# An antibody Fv against 40S ribosomal protein S15a

The target, 40S ribosomal protein S15a, has the sequence: MVKVNILAECLKDLVNAEKMGKKQVLLRPVSKVVLKFLRIMQKNGYIGEFEVIDDHRSKKVVVELIGRINKCGVISPRYDVPLADFEKWTNNILPSRQFGNVVLTTTYGILTHEECRKRHTGGKILGFFY

The starting Fv has the sequences: VH: QVQLQESGPGLVAPSQSLSITCTVSGFSLTNYSVNWVRQPPGKGLEWLGMIWSDGSTNYNSALKSRLSISKDNSKSQVFLKMNSLHTDDTARYYCARLVIGVFDYWGQGTTLTVSS VL: DIVLTQSPASLSASVGETVTITCRASGNVFFLLAWYQQKQGKSPQLLVYYVSHLADGVPSRFSGSGSGTQYSLKINSLQPEDFGSYYCQHGLTIPLTFGGGTKLEIK

Predicted complex (target, then binder):
């Protein structure tokens, strides 16, 4: 059975709306993972405010776009990112050495690669934005 | 030094089962995933499946019904089992380490011939 | 499933020539594209990862480029040890798939 990746579809809609120059975008359906990913993007200054709208079946989110997203996406396999050579592997994904974010799932929750470095933890890759 | 080495039976009759072992050194199976890839004589590479650091697995859907991948972390071994062999399963079988979409280290491979 | 189509399937070239091998993906693979070299009778070896990063020990005459669905491997000034087969591979989704390969032979 083919599963729909909710996060991947939401990030695709987010990037497409940004490319079209829209000031906001409606994402639906959303999951807890989507909300956590959006919070991280917001904390890093890539999106503005977002508001959760709960209806009878699924949650929606309206996201304020500020024109700072170049690319974002999900990497479907949750690749292990080992602590050994962590900086090498995470930095080689990004377009430049100190810009952009790799997002990981860890025992501490969903973190950026910088947060993982500070906590000395590895994890499983979820996606990226820059 | 990261190393992977495959060992298997070499020759197997059709309809029987294959068991191949990948023995690894220089890294822990609790931190890395190991994948199986095969190559029929004179042909290209085909991904078969993987076992993740946490023990979960993914398989090539065309072969999923016949494949099983497992591991023993304490012995540094990964196992490939394949049932109901056909002559088309004749190939060289590799195990390889995977880091974020990249196979950075490969074993030397072991040849399987399925012949009656 | 993302399908990788390599071209050419085979290629004859002389030492000192420059060659380019292409890999077309049926969908965007972002940065998750790698190239492997396989010499006759040997296992594949990582050559280029994340489109353009050379693996350790790979000479600078190799270079990778591309984005979206179109990727290339270029070999400047071919050396005798460069003859063999080359495969592209993506890591964006399961299944991980390889291109059909390009056999590079001495002319």

The site centres on a target loop running from Ile75 to Pro82, flanked by a helix bearing Trp89, Asn92 and Ile93 and a strand bearing Phe128. Heavy- and light-chain residues carry the prefixes H: and L:, target residues carry none, and numbering is sequential along each chain. All structures and binding effects here are model predictions, and experiments might show otherwise. Each candidate is compared with the parent sequence, the best design up to that point.

## The helix and the central loop

The first candidate changes L:Tyr50 to Trp. The tyrosine, in CDR-L2, lies against Trp89, Asn92 and Ile93. The predicted consequence is greatly weakened binding, and the starting design remains the parent. No reliable pose emerges, perhaps because the larger indole cannot fit against the helix.

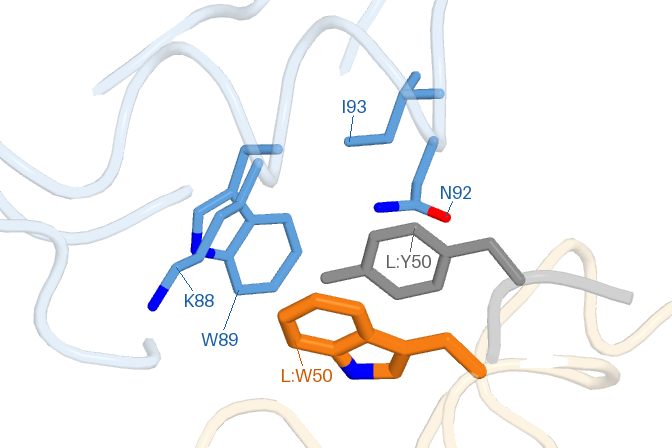
L:Tyr50 to Trp near Lys88, Trp89, Asn92 and Ile93, with the old side chain gray, the new one orange and target residues blue. Throughout, dashed lines are the polar contacts of just the one model drawn; the text counts only contacts that most of the models share.

The next candidate combines H:Tyr32 to Val, H:Ser53 to Arg and L:Gly91 to Asn. H:Tyr32 rests on Pro82, H:Ser53 hydrogen bonds to Asp80, and the backbone of L:Gly91 hydrogen bonds to Tyr79. The combination is predicted to hurt binding badly and is dropped. The complex becomes too uncertain to interpret, and no single edit can be blamed.

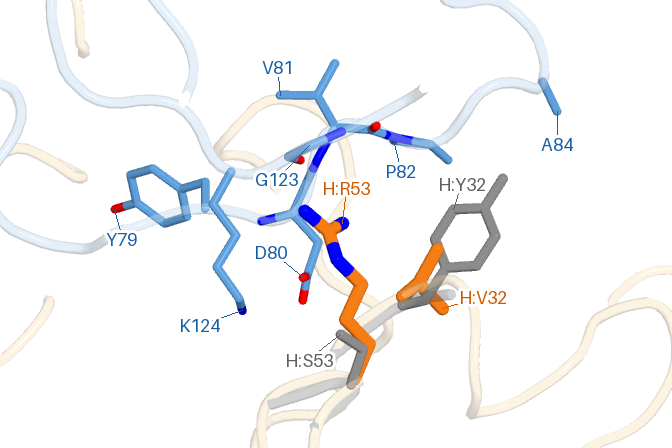
H:Ser53 to Arg and H:Tyr32 to Val, overlaid on the parent's pose near Tyr79, Asp80 and Pro82.

H:Ser33 to Gln lengthens a CDR-H1 residue that only grazes Asp80. The result is probably a better binder, and it becomes the parent sequence. The glutamine packs against Asp80, while H:Val99 gains contact with Pro82. The longer polar side chain seems to bridge a gap that serine leaves open.

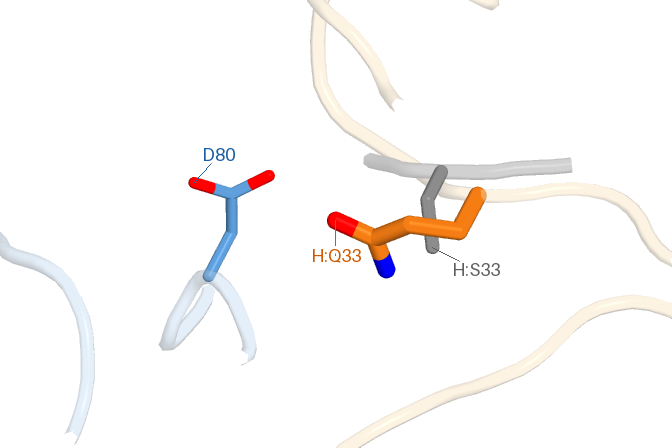
H:Ser33 to Gln beside Asp80.

Another candidate changes H:Gln33 to His, H:Ile100 to Leu and L:Phe31 to Tyr. H:Gln33 meets Asp80; H:Ile100 sits among Tyr79, Val81, Trp89 and Ile125; and L:Phe31 touches Ile75, Ile93 and Phe128. If these edits were made, binding would probably be severely compromised, so the parent stands. No dependable pose is found. Even modest changes of shape or polarity may be costly when made together.

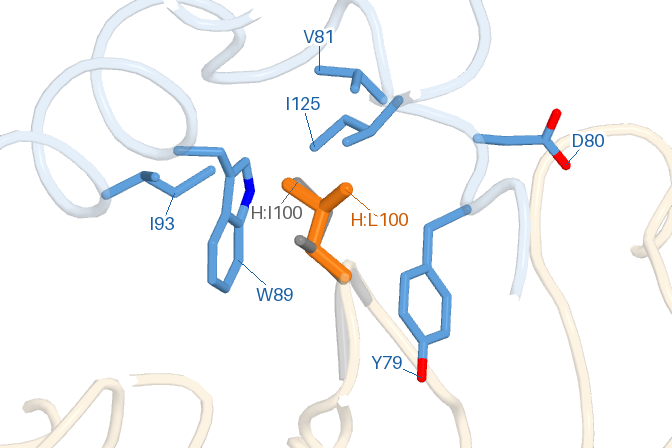
H:Ile100 to Leu, overlaid on the parent's pose among Tyr79, Val81, Trp89 and Ile125.

L:Gly91 to Leu adds a side chain where the CDR-L3 backbone bonds to Tyr79. With this edit, predicted binding weakens sharply, and glycine is retained. The Fv has no convincing placement, which suggests that this close approach leaves little room for a side chain.

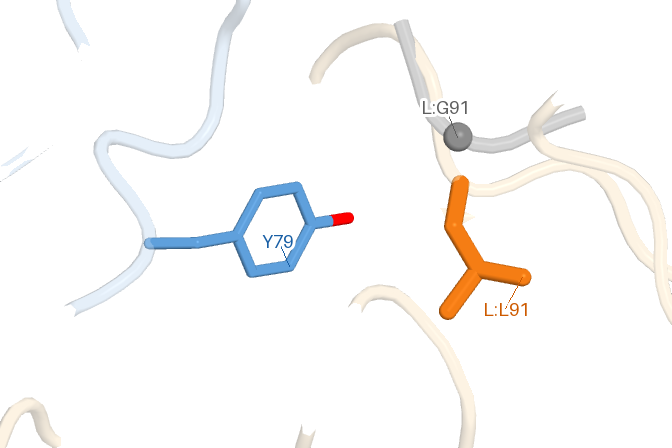
L:Gly91 to Leu beside Tyr79.

H:Tyr32 to Ile, H:Ser53 to Pro and L:Tyr50 to Trp together alter the partners of Pro82, Asp80 and the helix, respectively. The computed consequence is much weaker binding, and the edits are discarded. The pose is again unresolved. Proline cannot supply serine's hydrogen bond, but the tryptophan alone was already disruptive, so little can be learned about the heavy-chain edits.

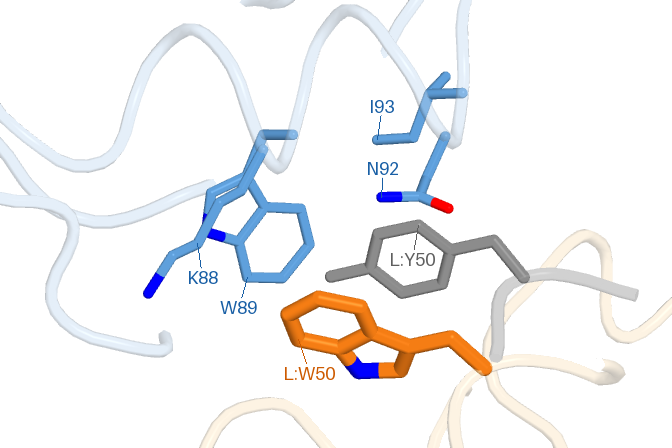
L:Tyr50 to Trp near Lys88, Trp89, Asn92 and Ile93.

## The Phe128 patch and the loop around Pro77

A further candidate carries H:Leu98 to Pro, L:Phe30 to Tyr and L:Leu32 to Met. In the parent, H:Leu98 contacts Tyr79, L:Phe30 contacts Gly73 and Phe128, and L:Leu32 contacts Ile75. This set is expected to harm binding greatly and is not kept. No trustworthy pose results. Proline might distort CDR-H3, although its effect is not isolated.

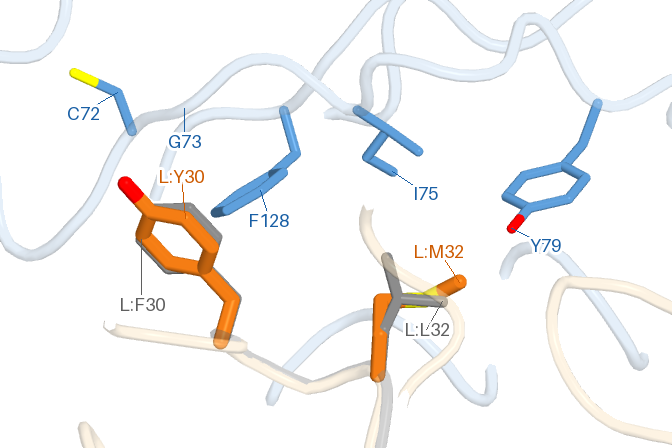
L:Phe30 to Tyr and L:Leu32 to Met, overlaid on the parent's pose near Gly73, Ile75 and Phe128.

L:Phe30 to Tyr appears again, now with H:Trp52 to Tyr and H:Ser56 to Asp in CDR-H2. H:Trp52 covers Pro77, Arg78 and Tyr79, whereas H:Ser56 has no lasting target contact. This is probably a better binder, and all three edits pass into the parent sequence.

H:Tyr52 packs on Arg78, L:Tyr30 stays against Phe128, and H:Asp56 still has no stable partner. H:Gln33 and H:Met50 now reach Tyr79, and H:Gln33 hydrogen bonds to the Asp80 backbone, while H:Ile100 leaves Tyr79 and Trp89. The smaller ring at H:52 may let its neighbours approach the loop, but credit belongs to the group.

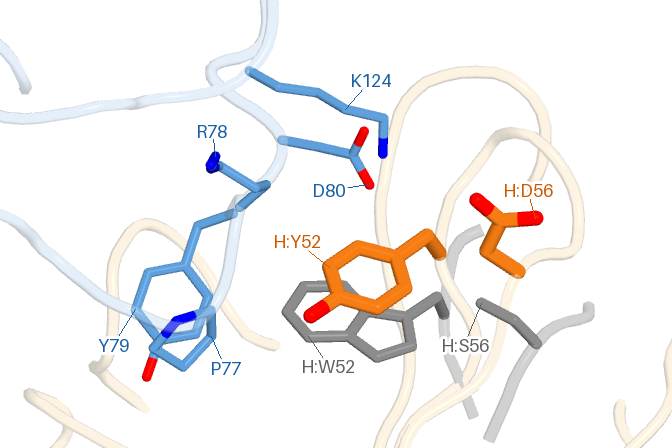
H:Trp52 to Tyr and H:Ser56 to Asp near Pro77, Arg78, Tyr79 and Asp80.

L:Ile94 to Val trims a CDR-L3 side chain that rests on Pro77. If it were made, binding would probably be about unchanged, so the parent keeps isoleucine. Valine maintains the Pro77 contact, and H:Ile100 regains Tyr79. The extra carbon appears to matter little in this pose.

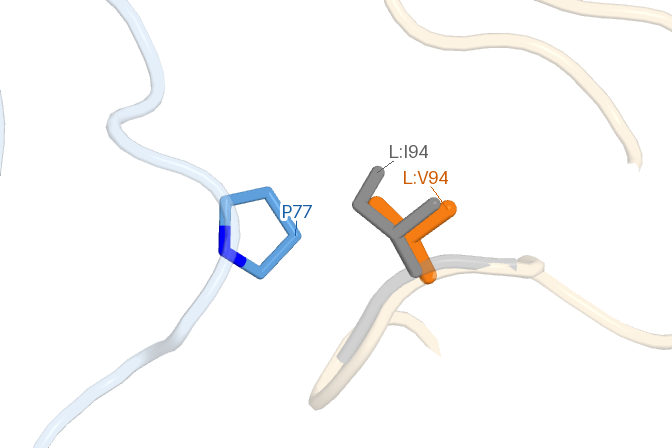
L:Ile94 to Val against Pro77.

## CDR-H3 and the residues around Tyr79

The next candidate joins H:Asn31 to Tyr, H:Leu98 to Ile and H:Ile100 to Gln. H:Asn31 brushes Asp80 and Pro82, H:Leu98 lies on Tyr79, and H:Ile100 touches Val81, Ile93 and Ile125. With these edits, modelled binding improves, and the candidate becomes the parent sequence.

The pose shifts. H:Gln100 packs against Val81, Asp85 and Trp89 and hydrogen bonds to Asp85, Lys88 and Trp89. H:Ile98 keeps Tyr79, and H:Tyr31 only skims Asp80. H:Gln33 gives up Tyr79 and the Asp80 backbone to bond with the Arg78 backbone, which H:Tyr52 also engages while reaching Pro77. H:Tyr32 leaves Pro82. An amide can both donate and accept hydrogen bonds, making H:Gln100 a plausible source of the gain, though it is never tested alone.

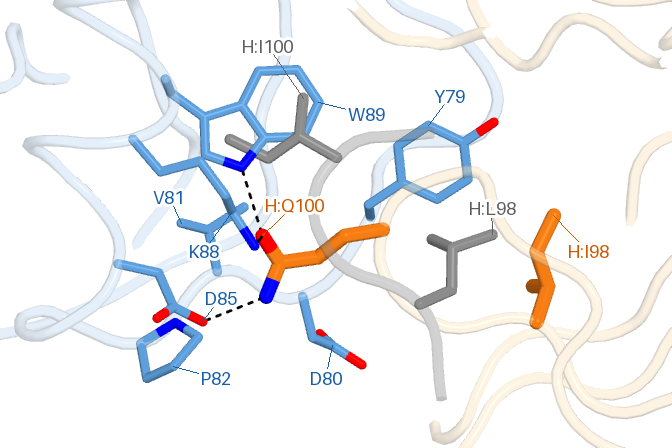
H:Ile100 to Gln and H:Leu98 to Ile near Tyr79, Val81, Asp85, Lys88 and Trp89.

H:Gln33 to Asp, H:Gln100 to Met and L:Gly91 to Tyr alter residues that hydrogen bond to the Arg78 backbone, the helix and Tyr79, respectively. The predicted consequence is a large loss of binding, and the parent is unchanged. There is no credible pose. Aspartate is shorter, methionine lacks the amide, and tyrosine may crowd the loop; any of these could contribute.

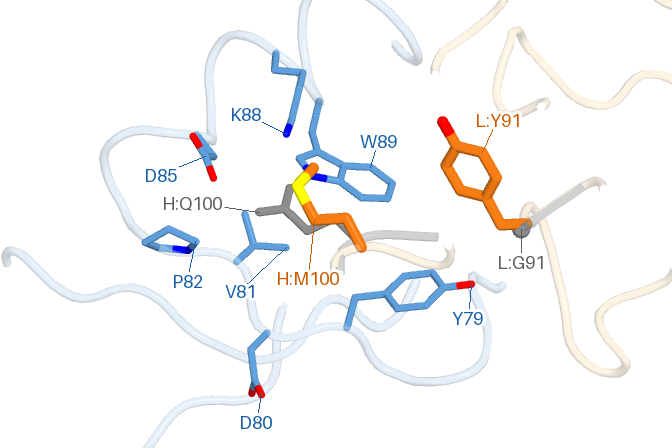
H:Gln100 to Met and L:Gly91 to Tyr, overlaid on the parent's pose near Tyr79, Asp85, Lys88 and Trp89.

L:Gly91 to Ile revisits the backbone contact with Tyr79 in the shifted pose. It is predicted to hurt binding severely and is set aside. No clear pose forms, as with asparagine, leucine and tyrosine here. The position may lack space, or may need a backbone conformation that glycine adopts most easily.

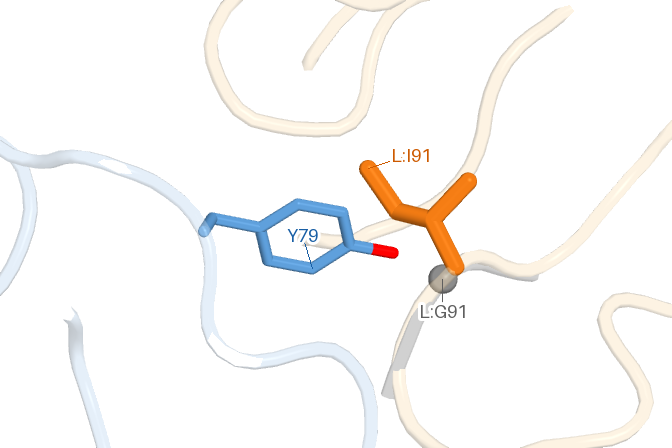
L:Gly91 to Ile beside Tyr79.

Another candidate combines H:Tyr52 to Val, L:Phe31 to Gln and L:Ile94 to Ser. H:Tyr52 holds Pro77 and Arg78, and L:Phe31 now lies across Lys88, Trp89, Asn92 and Ile93. L:Ile94 packs on Ser76 and Pro77 and bonds to Ser76 through its backbone. This is probably a far worse binder, and it is not carried forward. Its placement is uncertain, plausibly because nonpolar surface is removed at several points at once.

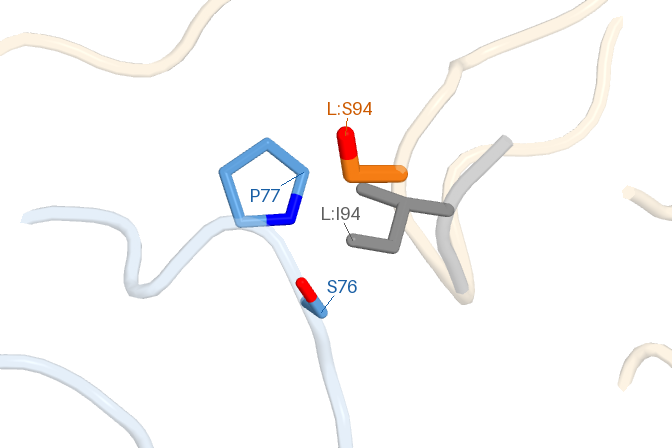
L:Ile94 to Ser near Ser76 and Pro77.

H:Tyr52 to His, H:Gln100 to Ile and L:Ile94 to Val change the partners of Arg78, the helix and the Ser76–Pro77 segment. If these edits were made, binding would probably be compromised, so the parent stays.

The pose moves, and several earlier contacts return. H:Ile100 again meets Val81, Ile93 and Ile125, H:Tyr32 regains Pro82, and H:Gln33 swaps Arg78 for Tyr79 and the Asp80 backbone. H:His52 makes only glancing contacts, L:Val94 keeps just Pro77, and L:Tyr30 loses Ile93 and a hydrogen bond to Tyr130. This reversal is consistent with H:Gln100 supporting the parent's pose, without proving it.

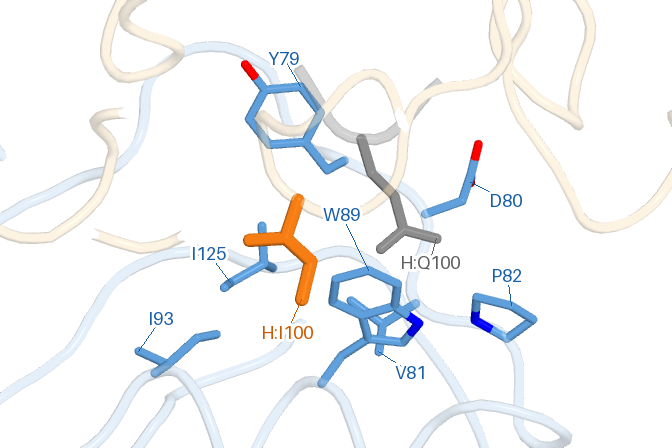
H:Gln100 to Ile among Val81, Trp89, Ile93 and Ile125.

## The CDR-L1 contacts

L:Tyr30 to Asn replaces a ring that packs on Ile93 and Phe128 and hydrogen bonds to Tyr130. With this edit, predicted binding weakens greatly, and tyrosine is retained. Asparagine scarcely reaches Phe128 and the pose shifts, costing L:Thr93 its Val74 contact and L:Ile94 its bond to the Ser76 backbone. A short amide apparently cannot cover this patch as an aromatic ring does.

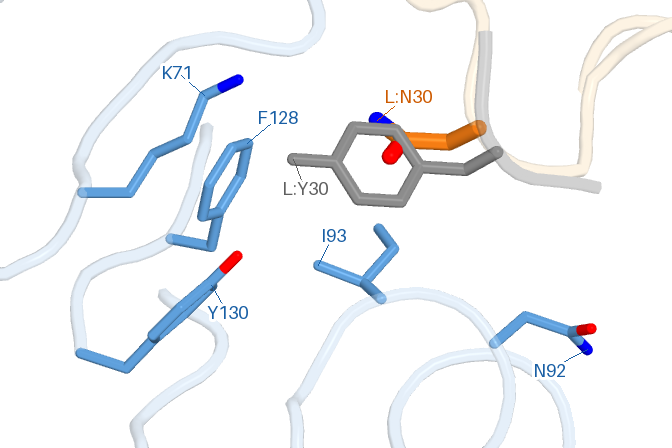
L:Tyr30 to Asn near Ile93, Phe128 and Tyr130.

L:Phe31 to Leu alters the neighbouring residue, which spans Lys88, Trp89, Asn92 and Ile93. The computed consequence is much weaker binding, and the parent is kept. No reliable pose remains. Because leucine is also hydrophobic, the ring's size and flat shape probably matter.

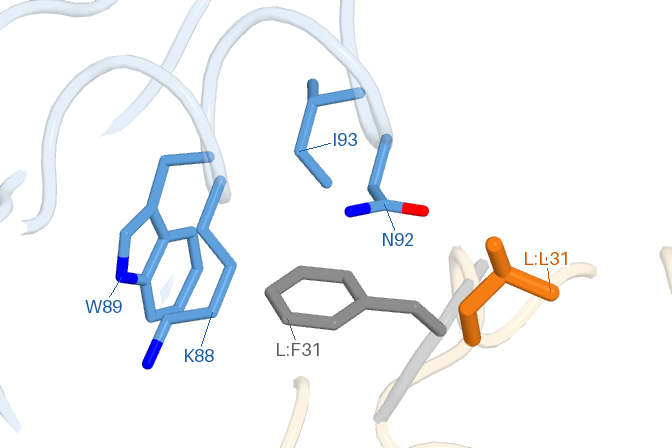
L:Phe31 to Leu, overlaid on the parent's pose near Lys88, Trp89, Asn92 and Ile93.

## The interface as a whole

The best design is the parent sequence that introduced H:Gln100: VH: QVQLQESGPGLVAPSQSLSITCTVSGFSLTYYQVNWVRQPPGKGLEWLGMIYSDGDTNYNSALKSRLSISKDNSKSQVFLKMNSLHTDDTARYYCARIVQGVFDYWGQGTTLTVSS VL: DIVLTQSPASLSASVGETVTITCRASGNVYFLLAWYQQKQGKSPQLLVYYVSHLADGVPSRFSGSGSGTQYSLKINSLQPEDFGSYYCQHGLTIPLTFGGGTKLEIK

Relative to the start, it carries H:Tyr31, H:Gln33, H:Tyr52, H:Asp56, H:Ile98, H:Gln100 and L:Tyr30. It is predicted to bind far better, with a confidently modelled interface.

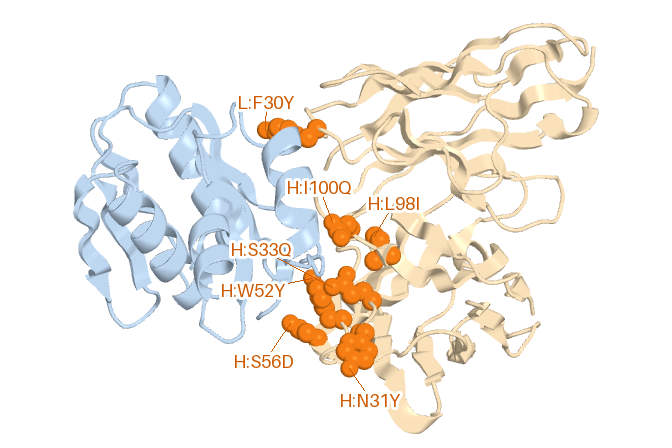
The whole final complex, with the target pale blue, the binder pale orange and side chains that differ from the start as orange spheres.

Along the target loop, the predictions favor glutamine at H:33 and tyrosine at H:52 to bond with the Arg78 backbone, and aliphatic side chains at H:98 and L:94 to meet Tyr79 and Pro77. The CDR-L3 backbone holds Ser76 and Tyr79, with glycine preferred at L:91. Against the helix, they favor a hydrogen-bonding amide at H:100, phenylalanine at L:31 and tyrosine at L:50, which now bonds to Lys88. Tyrosine at L:30 links Ile93, Phe128 and Tyr130.

The clearest changes to avoid, each costly on its own in the predictions, are a bulky side chain at L:91, loss of the ring at L:30 or L:31, and tryptophan at L:50, although the last was tested only before the pose shifted. The preferences at H:52, H:98 and H:100 rest on combined edits and are less certain.